Minibinder design against UDP-glucose 4-epimerase

A phenylalanine on a glycine-rich loop was the landmark of this site on the target, UDP-glucose 4-epimerase from Bacteroidota. All structures here were computer models, and the effects on binding were predicted from them rather than measured.

Target sequence: MKRVDATDKAKNLIQQLKEKHGDLMFYQAGGCCEGTQPQCFRKGEFYLRYKDVCIGTIEDIEFWVDKDLFEYWKHAHFELDVIDAIGAGGFSLEVPLGKTFKVNYRIFTQDEINLLDEVKLNT

Starting binder, 94 residues: GDKADAVIRAIERLGESFKPSNRKKFEKKALDLLKKYNLSADELRRVKKALADFVRDELDIVDAKPERSIEAIKNLRYFQAFVANLDDYLEANN

Predicted starting complex, target first:
């Protein structure tokens, strides 16, 4: 069971960004209740700490979060989506295109929890 | 040089009080500052490196504490995003 996935709109936007910037990565600094959004960077241009974990990939693009924050959200599925509104002056790579990545959250069922993929540590 | 140093210090000071809740105010101040100094490509590259080093040092401090502040990590990561995508942000706001 994957922990992160994406809508077709998000996958299409990822392909546009890959064409312009090359390899990418995502980082989520907070949850939906904290008024934060996932942010997109060129791979290698966003410093990762040993306390960061990769919760999965979307189109081979790694999605990273802080390990302690992940412990609060480990039961949630992250669906990466796109809206056309410019997200509150974010610094993400999609913003110049008039787009904003967002995450739709849901809680895993118990059956899904039993099948969850392992997270990847930053070693 | 002198322009790059002034910009670095001013943006670091803004970053010390940065929160997602004041993101728009931070953006306006940072953009106005960068437009005011009209940095060359080399000067901007130096600014980005210095700010990236600043963020790394601050994250190291937060991570070294017995109890990590999730709030501080969140704030620093949003400030880091500004630094990482600064060129793209400036291009979009030209």
């Amino acid at each position: 069971m994957k922990r992160v996935d994406a809508t077709d709109k998000a996958k299409n936007l990822i392909q546009q960004l890959k064409e312009k910037h090359g390899d990418l990565m995502f980082y989520q600094a907070g949850g939906c209740c904290e008024g934060t959004q996932p942010q997109c960077f060129r791979k290698g241009e966003f410093y990762l700490r040993y306390k960061d974990v990769c919760i999965g990939t979307i189109e081979d693009i790694e999605f990273w979060v802080d390990k302690d924050l992940f412990e609060y959200w480990k039961h949630a599925h992250f669906e990466l989506d796109v809206i056309d509104a410019i997200g509150a002056g974010g610094f993400s790579l999609e913003v110049p295109l008039g787009k904003t990545f967002k995450v739709n959250y849901r809680i895993f069922t118990q059956d899904e929890i039993n099948l969850l993929d392992e997270v990847k540590l930053n070693t | 040089g002198d322009k790059a140093d002034a910009v670095i210090r001013a943006i670091e000071r803004l970053g010390e009080s940065f929160k997602p809740s004041n993101r728009k105010k931070f953006e306006k101040k940072a953009l106005d500052l960068l437009k005011k100094y009209n940095l060359s490509a080399d000067e901007l590259r130096r600014v980005k490196k210095a700010l990236a080093d600043f963020v790394r040092d601050e994250l190291d401090i937060v991570d070294a504490k017995p109890e990590r502040s999730i709030e501080a990590i969140k704030n620093l990561r949003y400030f880091q995003a500004f630094v990482a995508n600064l060129d793209d942000y400036l291009e979009a706001n030209n």

The binder's helices 2 and 4 surrounded that phenylalanine, target F91. Helix 4 also crossed target F41 and F46, while helix 3 met target Y47 and R49. Each step was built on, and compared with, the best design so far.

In step 1, the F26M/L59V/N85Q/Y89V variant was predicted to be a far weaker binder. Binder F26 and Y89 had rested against target F91, and binder N85 had hydrogen-bonded to the target backbone at C40 and F91. The variant could not be placed reliably, so it was only a guess that the longer glutamine overshot those bonds.

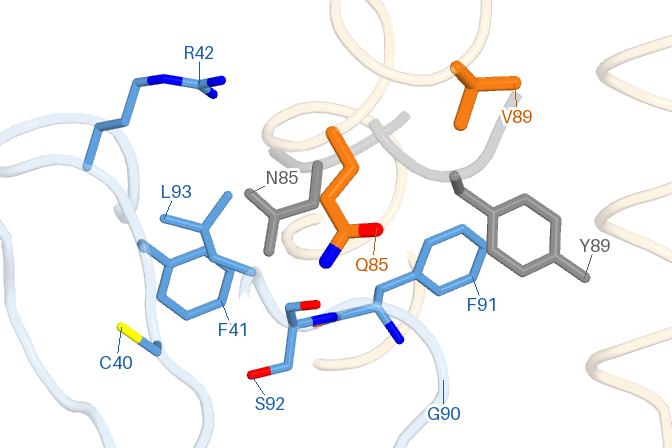
N85Q and Y89V near target C40, F91 and L93, with old side chains gray, new ones orange and target residues blue. Only one of the repeated predictions is pictured each time, with dashes for its possible hydrogen bonds; the discussion ignores those that don't recur across predictions.

Step 2 was R56V/R77Y, and the direction of predicted binding was downward. Binder V56 still touched target Y47. The new tyrosine hydrogen-bonded to target Y27 and D52, but lacked the arginine's salt bridge to D52 and bond to the Y47 backbone, a plausible cost.

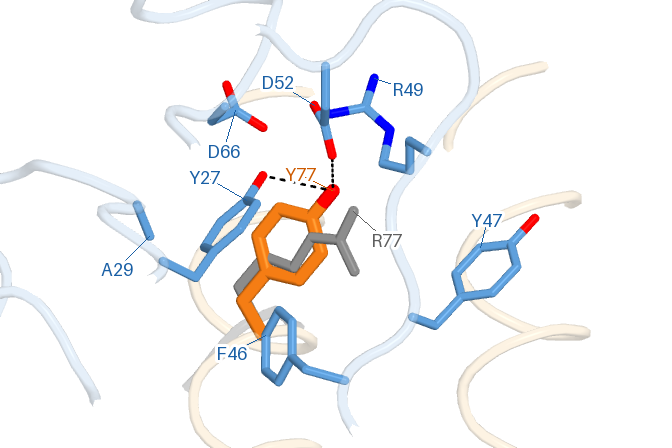
R77Y among target Y27, F46, Y47 and D52.

In step 3, R68F/K74N pushed computed binding downward. Binder R68 had paired with target D66 and D68, despite lying near the positive K51, whereas phenylalanine found no lasting partner. Binder N74 traded contact with target A29 for a bond to the G30 backbone.

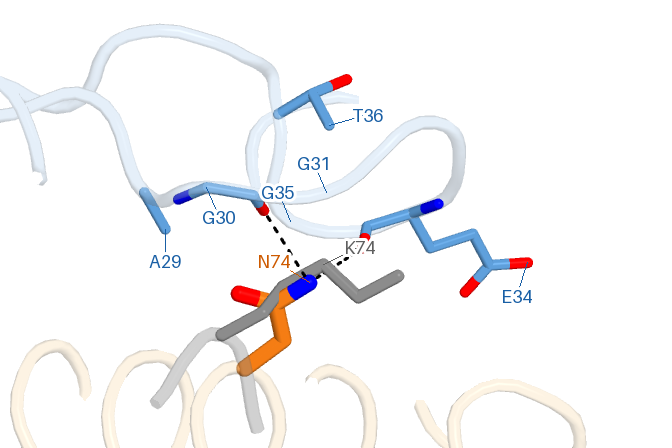
K74N beside target A29 and G30.

Under step 4's F26Y/E27F/D60E/F82H, predicted affinity fell steeply. Binder F27 and H82 still met target F91, but the tyrosine did not, perhaps because its hydroxyl suited that nonpolar cluster poorly. Binder E60 lost the aspartate's salt bridge to target R49.

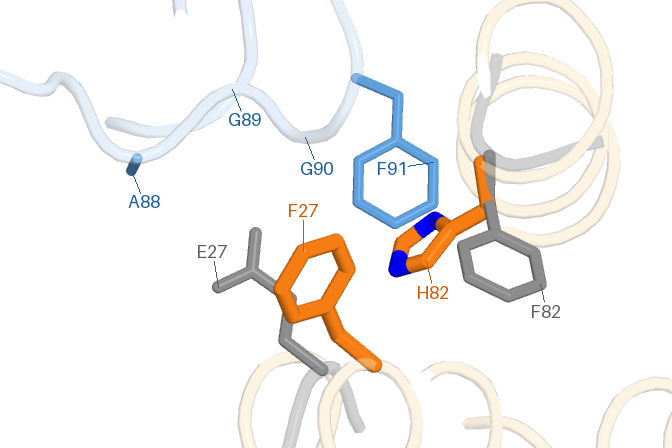
E27F and F82H around target G90 and F91.

Step 5 brought I73L/A81I/A84N/A92K, and the modelled hold on the target was far looser. No dependable pose emerged. Binder A81 and A84 had lain against target F41, so larger side chains may have kept helix 4 from settling there.

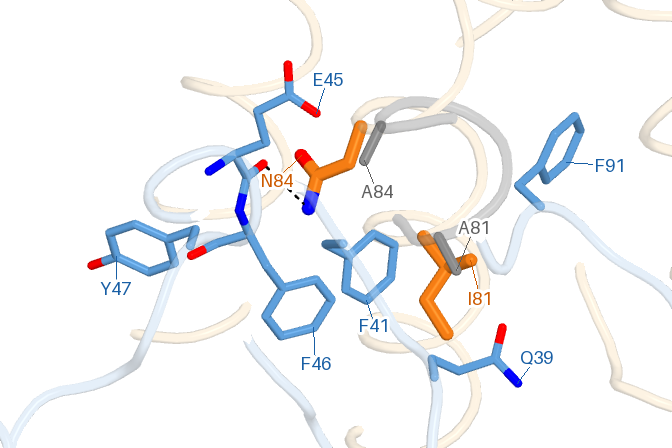
A81I and A84N near target F41 and F46.

Step 6's P20M/Q80D variant was expected to bind far more weakly. Binder M20 reached target G35, but the aspartate lost the glutamine's hydrogen bond to the target Y47 backbone. Aspartate is shorter, charged and has no side-chain donor, any of which could have mattered.

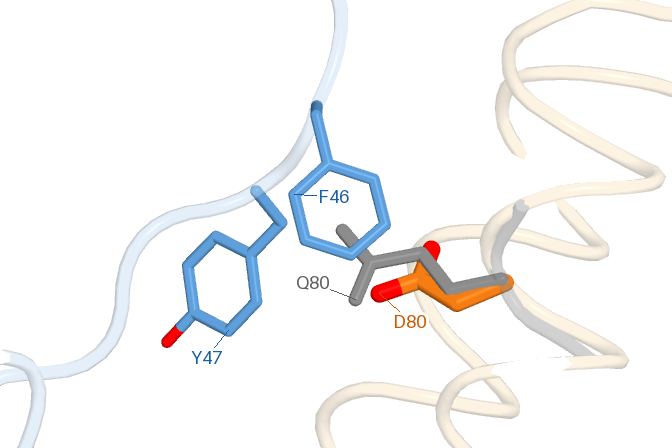
Q80D beside target F46 and Y47.

Step 7 was P20I/R68P, and predicted binding went upward. Binder I20 leaned on target E34, while the new proline only grazed target K51, which now formed a salt bridge with binder D63. Relief of the repulsion between arginine and lysine may have helped, but step 3 had also removed that arginine, so this was not a full explanation. Both swaps were carried forward.

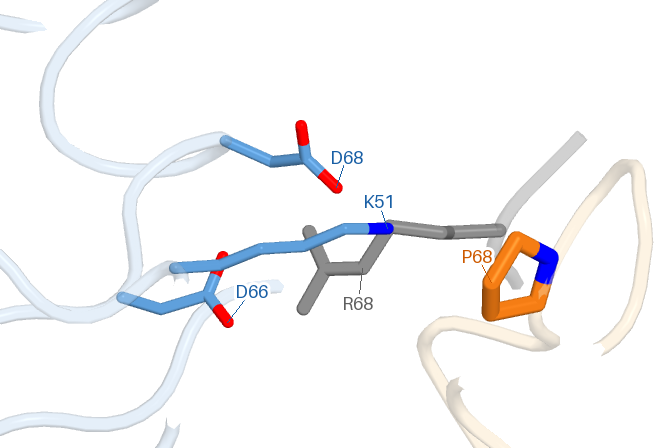
R68P near target K51, D66 and D68.

In step 8, L59I/Y78E/D88V/Y89L pushed predicted binding upward. Binder I59 spanned target Y47 and R49. Binder E78 gave up the tyrosine's bond to the target G90 backbone for one to Q39, staying against F91. Binder V88 dropped a salt bridge to target R42 but touched H21 as well as L93, and binder L89 reached both target F91 and P96. Broader nonpolar contact may have driven the gain, though no swap was tested alone. All four were kept.

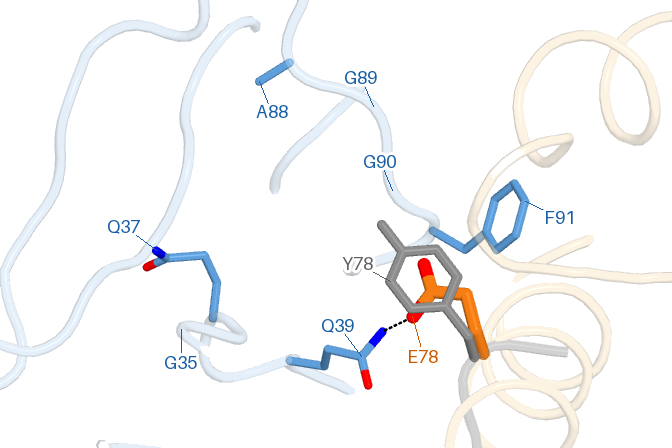
Y78E near target Q39, G90 and F91.

Under step 9's A84L/A92W, computed affinity moved downward. Both side chains touched more of the target, leucine adding its E45 and F46, and tryptophan its I86 and V95. Yet binder Q80 lost its bond to the target Y47 backbone, suggesting that the bulk disturbed the seating of helix 4.

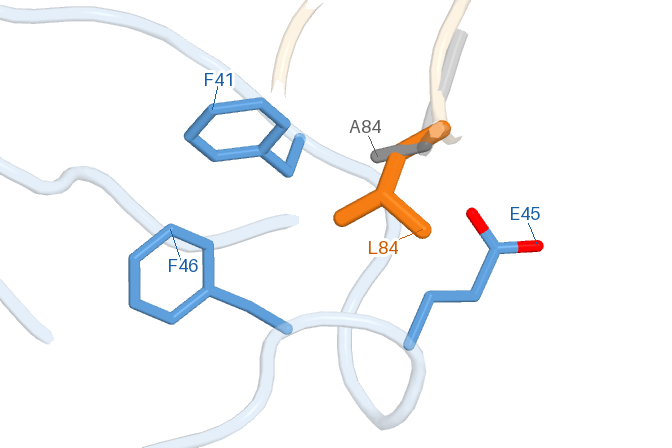
A84L against target F41, E45 and F46.

Step 10 brought F26H/D60M, and the predicted hold was much looser. The more polar histidine failed to stay on target F91, as did binder F18 and R23, which had joined it in step 8. Methionine could not replace the aspartate's hydrogen bond to target Y47.

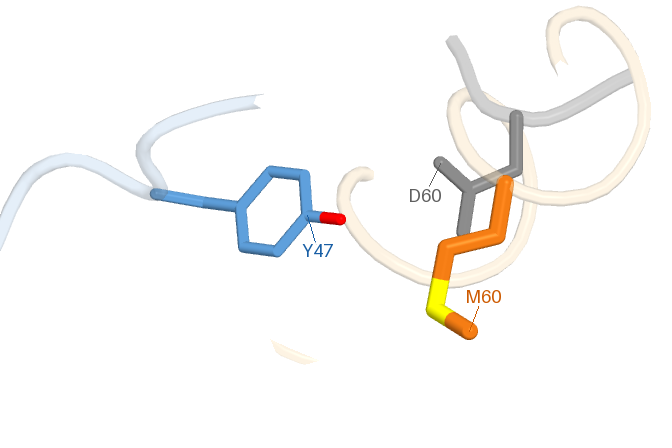
D60M beside target Y47.

Step 11's R23F/A81V variant was a far weaker binder in the prediction. Phenylalanine lost the arginine's contacts with target G90 and F91. Valine added target Q39 and F46 as neighbours, but binder R77 lost its bond to the target Y47 backbone, possibly a sign of crowding under helix 4.

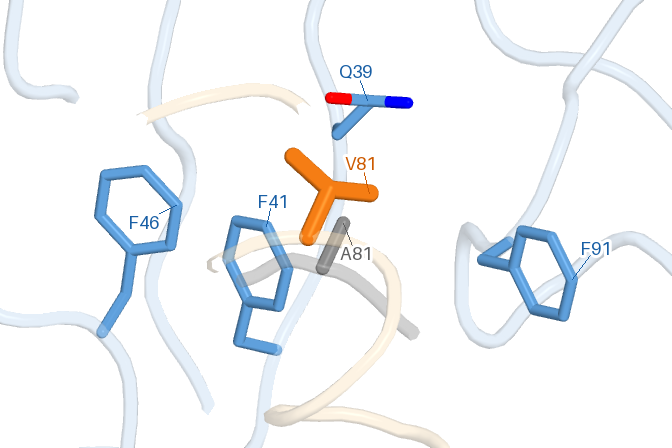
A81V among target Q39, F41, F46 and F91.

Step 12 was R56I/D63E, and predicted binding showed no real shift. Binder I56 still lay against target Y47, and binder E63 preserved the salt bridge to target R49. Each apparently did its predecessor's job, and neither was kept.

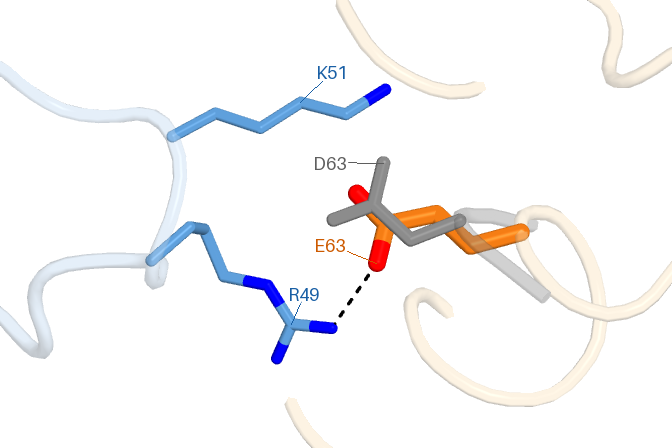
D63E near target R49 and K51.

In step 13, R23P/R56M/D60E/D63Y left computed binding about where it was. Proline stayed on target F91 and methionine on target Y47. Binder Y63 gave up the salt bridge to target R49 and hydrogen-bonded to target D66, while binder E60 took over the bridge, which may have balanced the exchange. These swaps were also set aside.

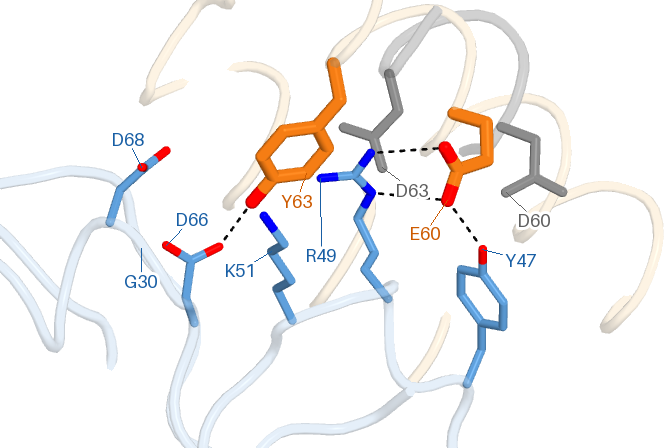
D63Y and D60E near target Y47, R49 and D66.

Under step 14's F18W/R23H/Q80W/F82W, predicted affinity dropped sharply. Binder W18, H23 and W82 all still touched target F91. However, binder W80 bonded to the target backbone at E45 instead of Y47, and binder R77 and E78 lost their bonds to target Y47 and Q39. The large rings may have upset the close fit those bonds needed.

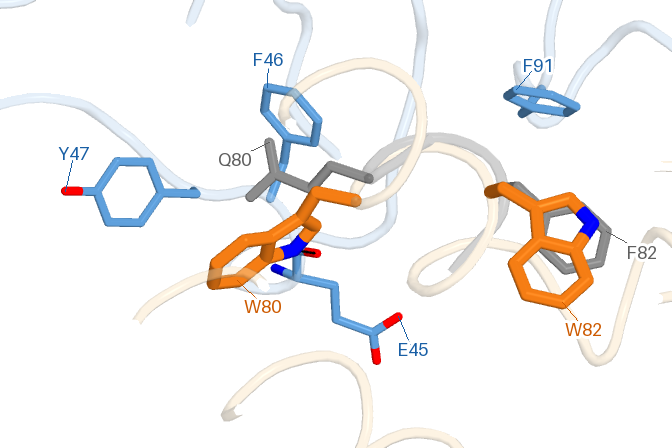
Q80W and F82W near target E45, F46, Y47 and F91.

Step 15 brought E78R/N85D, and the modelled hold loosened greatly. Arginine lost the bond to target Q39 and only brushed F91. Aspartate bonded to the target backbone at S92 rather than C40 and F91. It matches asparagine in size but lacks the amide donor, which the original bonds probably required.

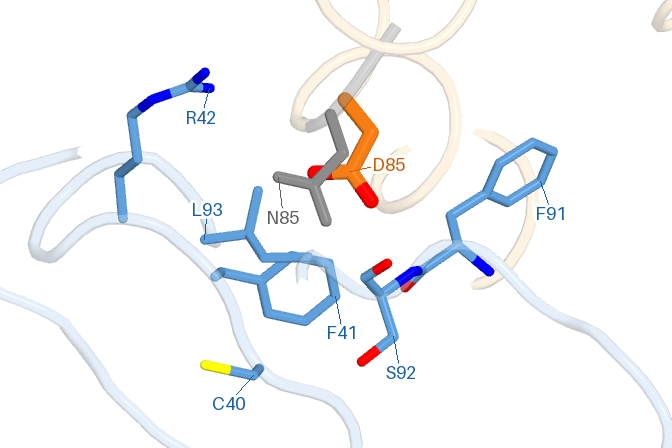
N85D near target C40, F91 and S92.

Step 16's R23K/A84D variant was predicted to bind far more weakly. Its position on the target was uncertain, so no new contacts could explain this. Lysine kept the arginine's charge, while aspartate put a carboxylate where alanine had met the ring of target F41, chemically the harsher change.

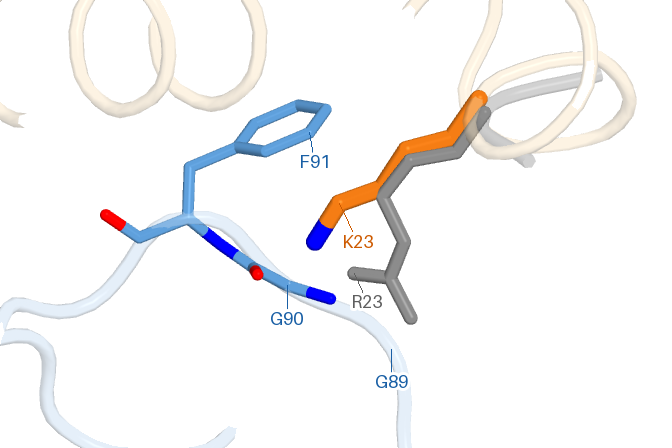
R23K near target G89, G90 and F91, with the variant laid onto the earlier design's pose.

Step 17 was R23N/F26Y/E78L/Q80V, and predicted binding headed steeply downward. Binder N23 and Y26 both let go of target F91. Leucine and valine could not make the side-chain hydrogen bonds to target Q39 and Y47, so both packing and polar losses probably contributed.

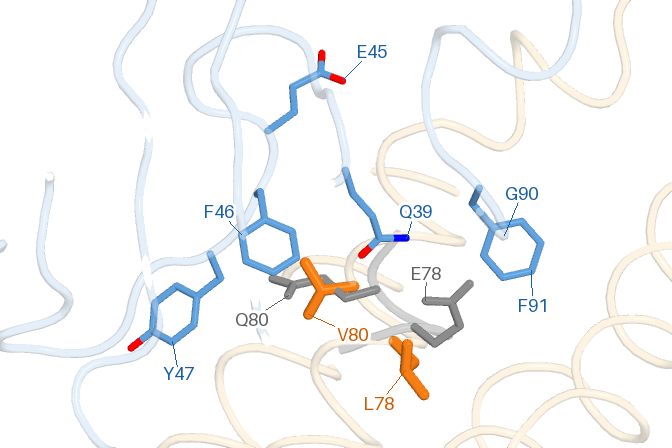
Q80V and E78L near target Q39, F46, Y47 and F91.

In step 18, I59P/D60F/I73N/R77Q pushed computed binding far downward. The binder shifted on the target, and its Q77 lost the arginine's links to target D52 and Y47. Binder N73 bonded to target R49, but the phenylalanine merely skimmed that residue. Proline made no lasting contact and may have distorted helix 3.

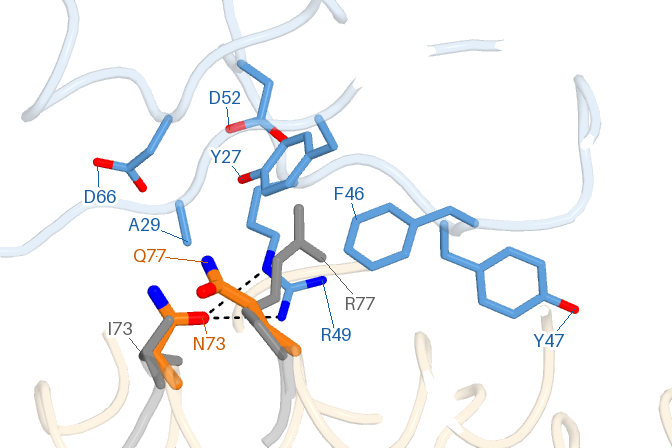
R77Q and I73N near target Y27, R49 and D52.

Under step 19's R23H/R56F/Q80D/A81Q, expected affinity fell a long way. No trustworthy complex was obtained, leaving the cause open. The aspartate had lost a backbone bond in step 6, and glutamine was probably too large for the alanine's place against target F41 and F91.

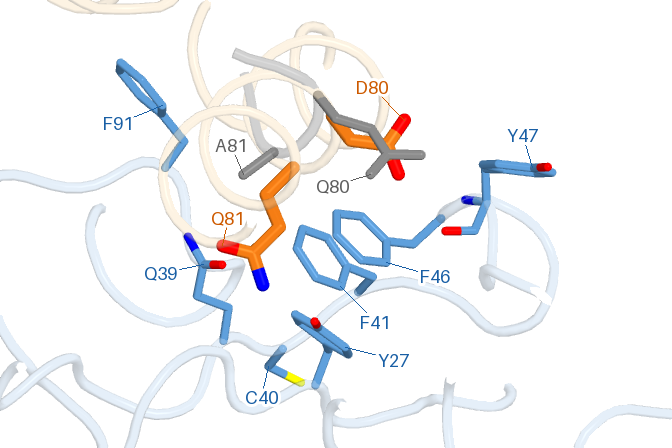
A81Q and Q80D near target F41, Y47 and F91, with the variant laid onto the earlier design's pose.

The best design overall came from step 8. It carried P20I/L59I/R68P/Y78E/D88V/Y89L and was predicted to bind far better than the start, with a confidently modelled interface.

Final binder: GDKADAVIRAIERLGESFKISNRKKFEKKALDLLKKYNLSADELRRVKKALADFVRDEIDIVDAKPEPSIEAIKNLREFQAFVANLDVLLEANN

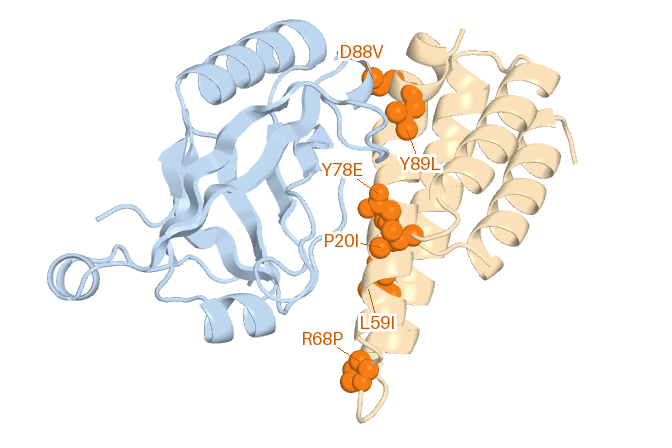
The final complex, with the target pale blue, the binder pale orange and side chains that differ from the start as orange spheres.

Taken together, the predictions favored enclosing target F91 with binder F18, F26, F82 and L89. Along helix 4 they favored alanine at 81 and 84 against target F41, with well-matched polar side chains nearby: binder R77 for target D52, binder E78 for target Q39, and the amides of binder Q80 and N85 for the target backbone. They also favored modest nonpolar residues at binder 20, 59, 88 and 89, proline at 68, and an acid at 60 or 63 to pair with target R49. Binder position 56 tolerated isoleucine or methionine.

The predictions disfavored extra bulk at binder 81 or 84, replacement of binder F26, R77, Q80 or N85, and nonpolar residues at binder 60. Since swaps always came in groups, each preference remained an inference, but added contact repeatedly failed to improve predicted binding when hydrogen bonds to the target backbone were lost.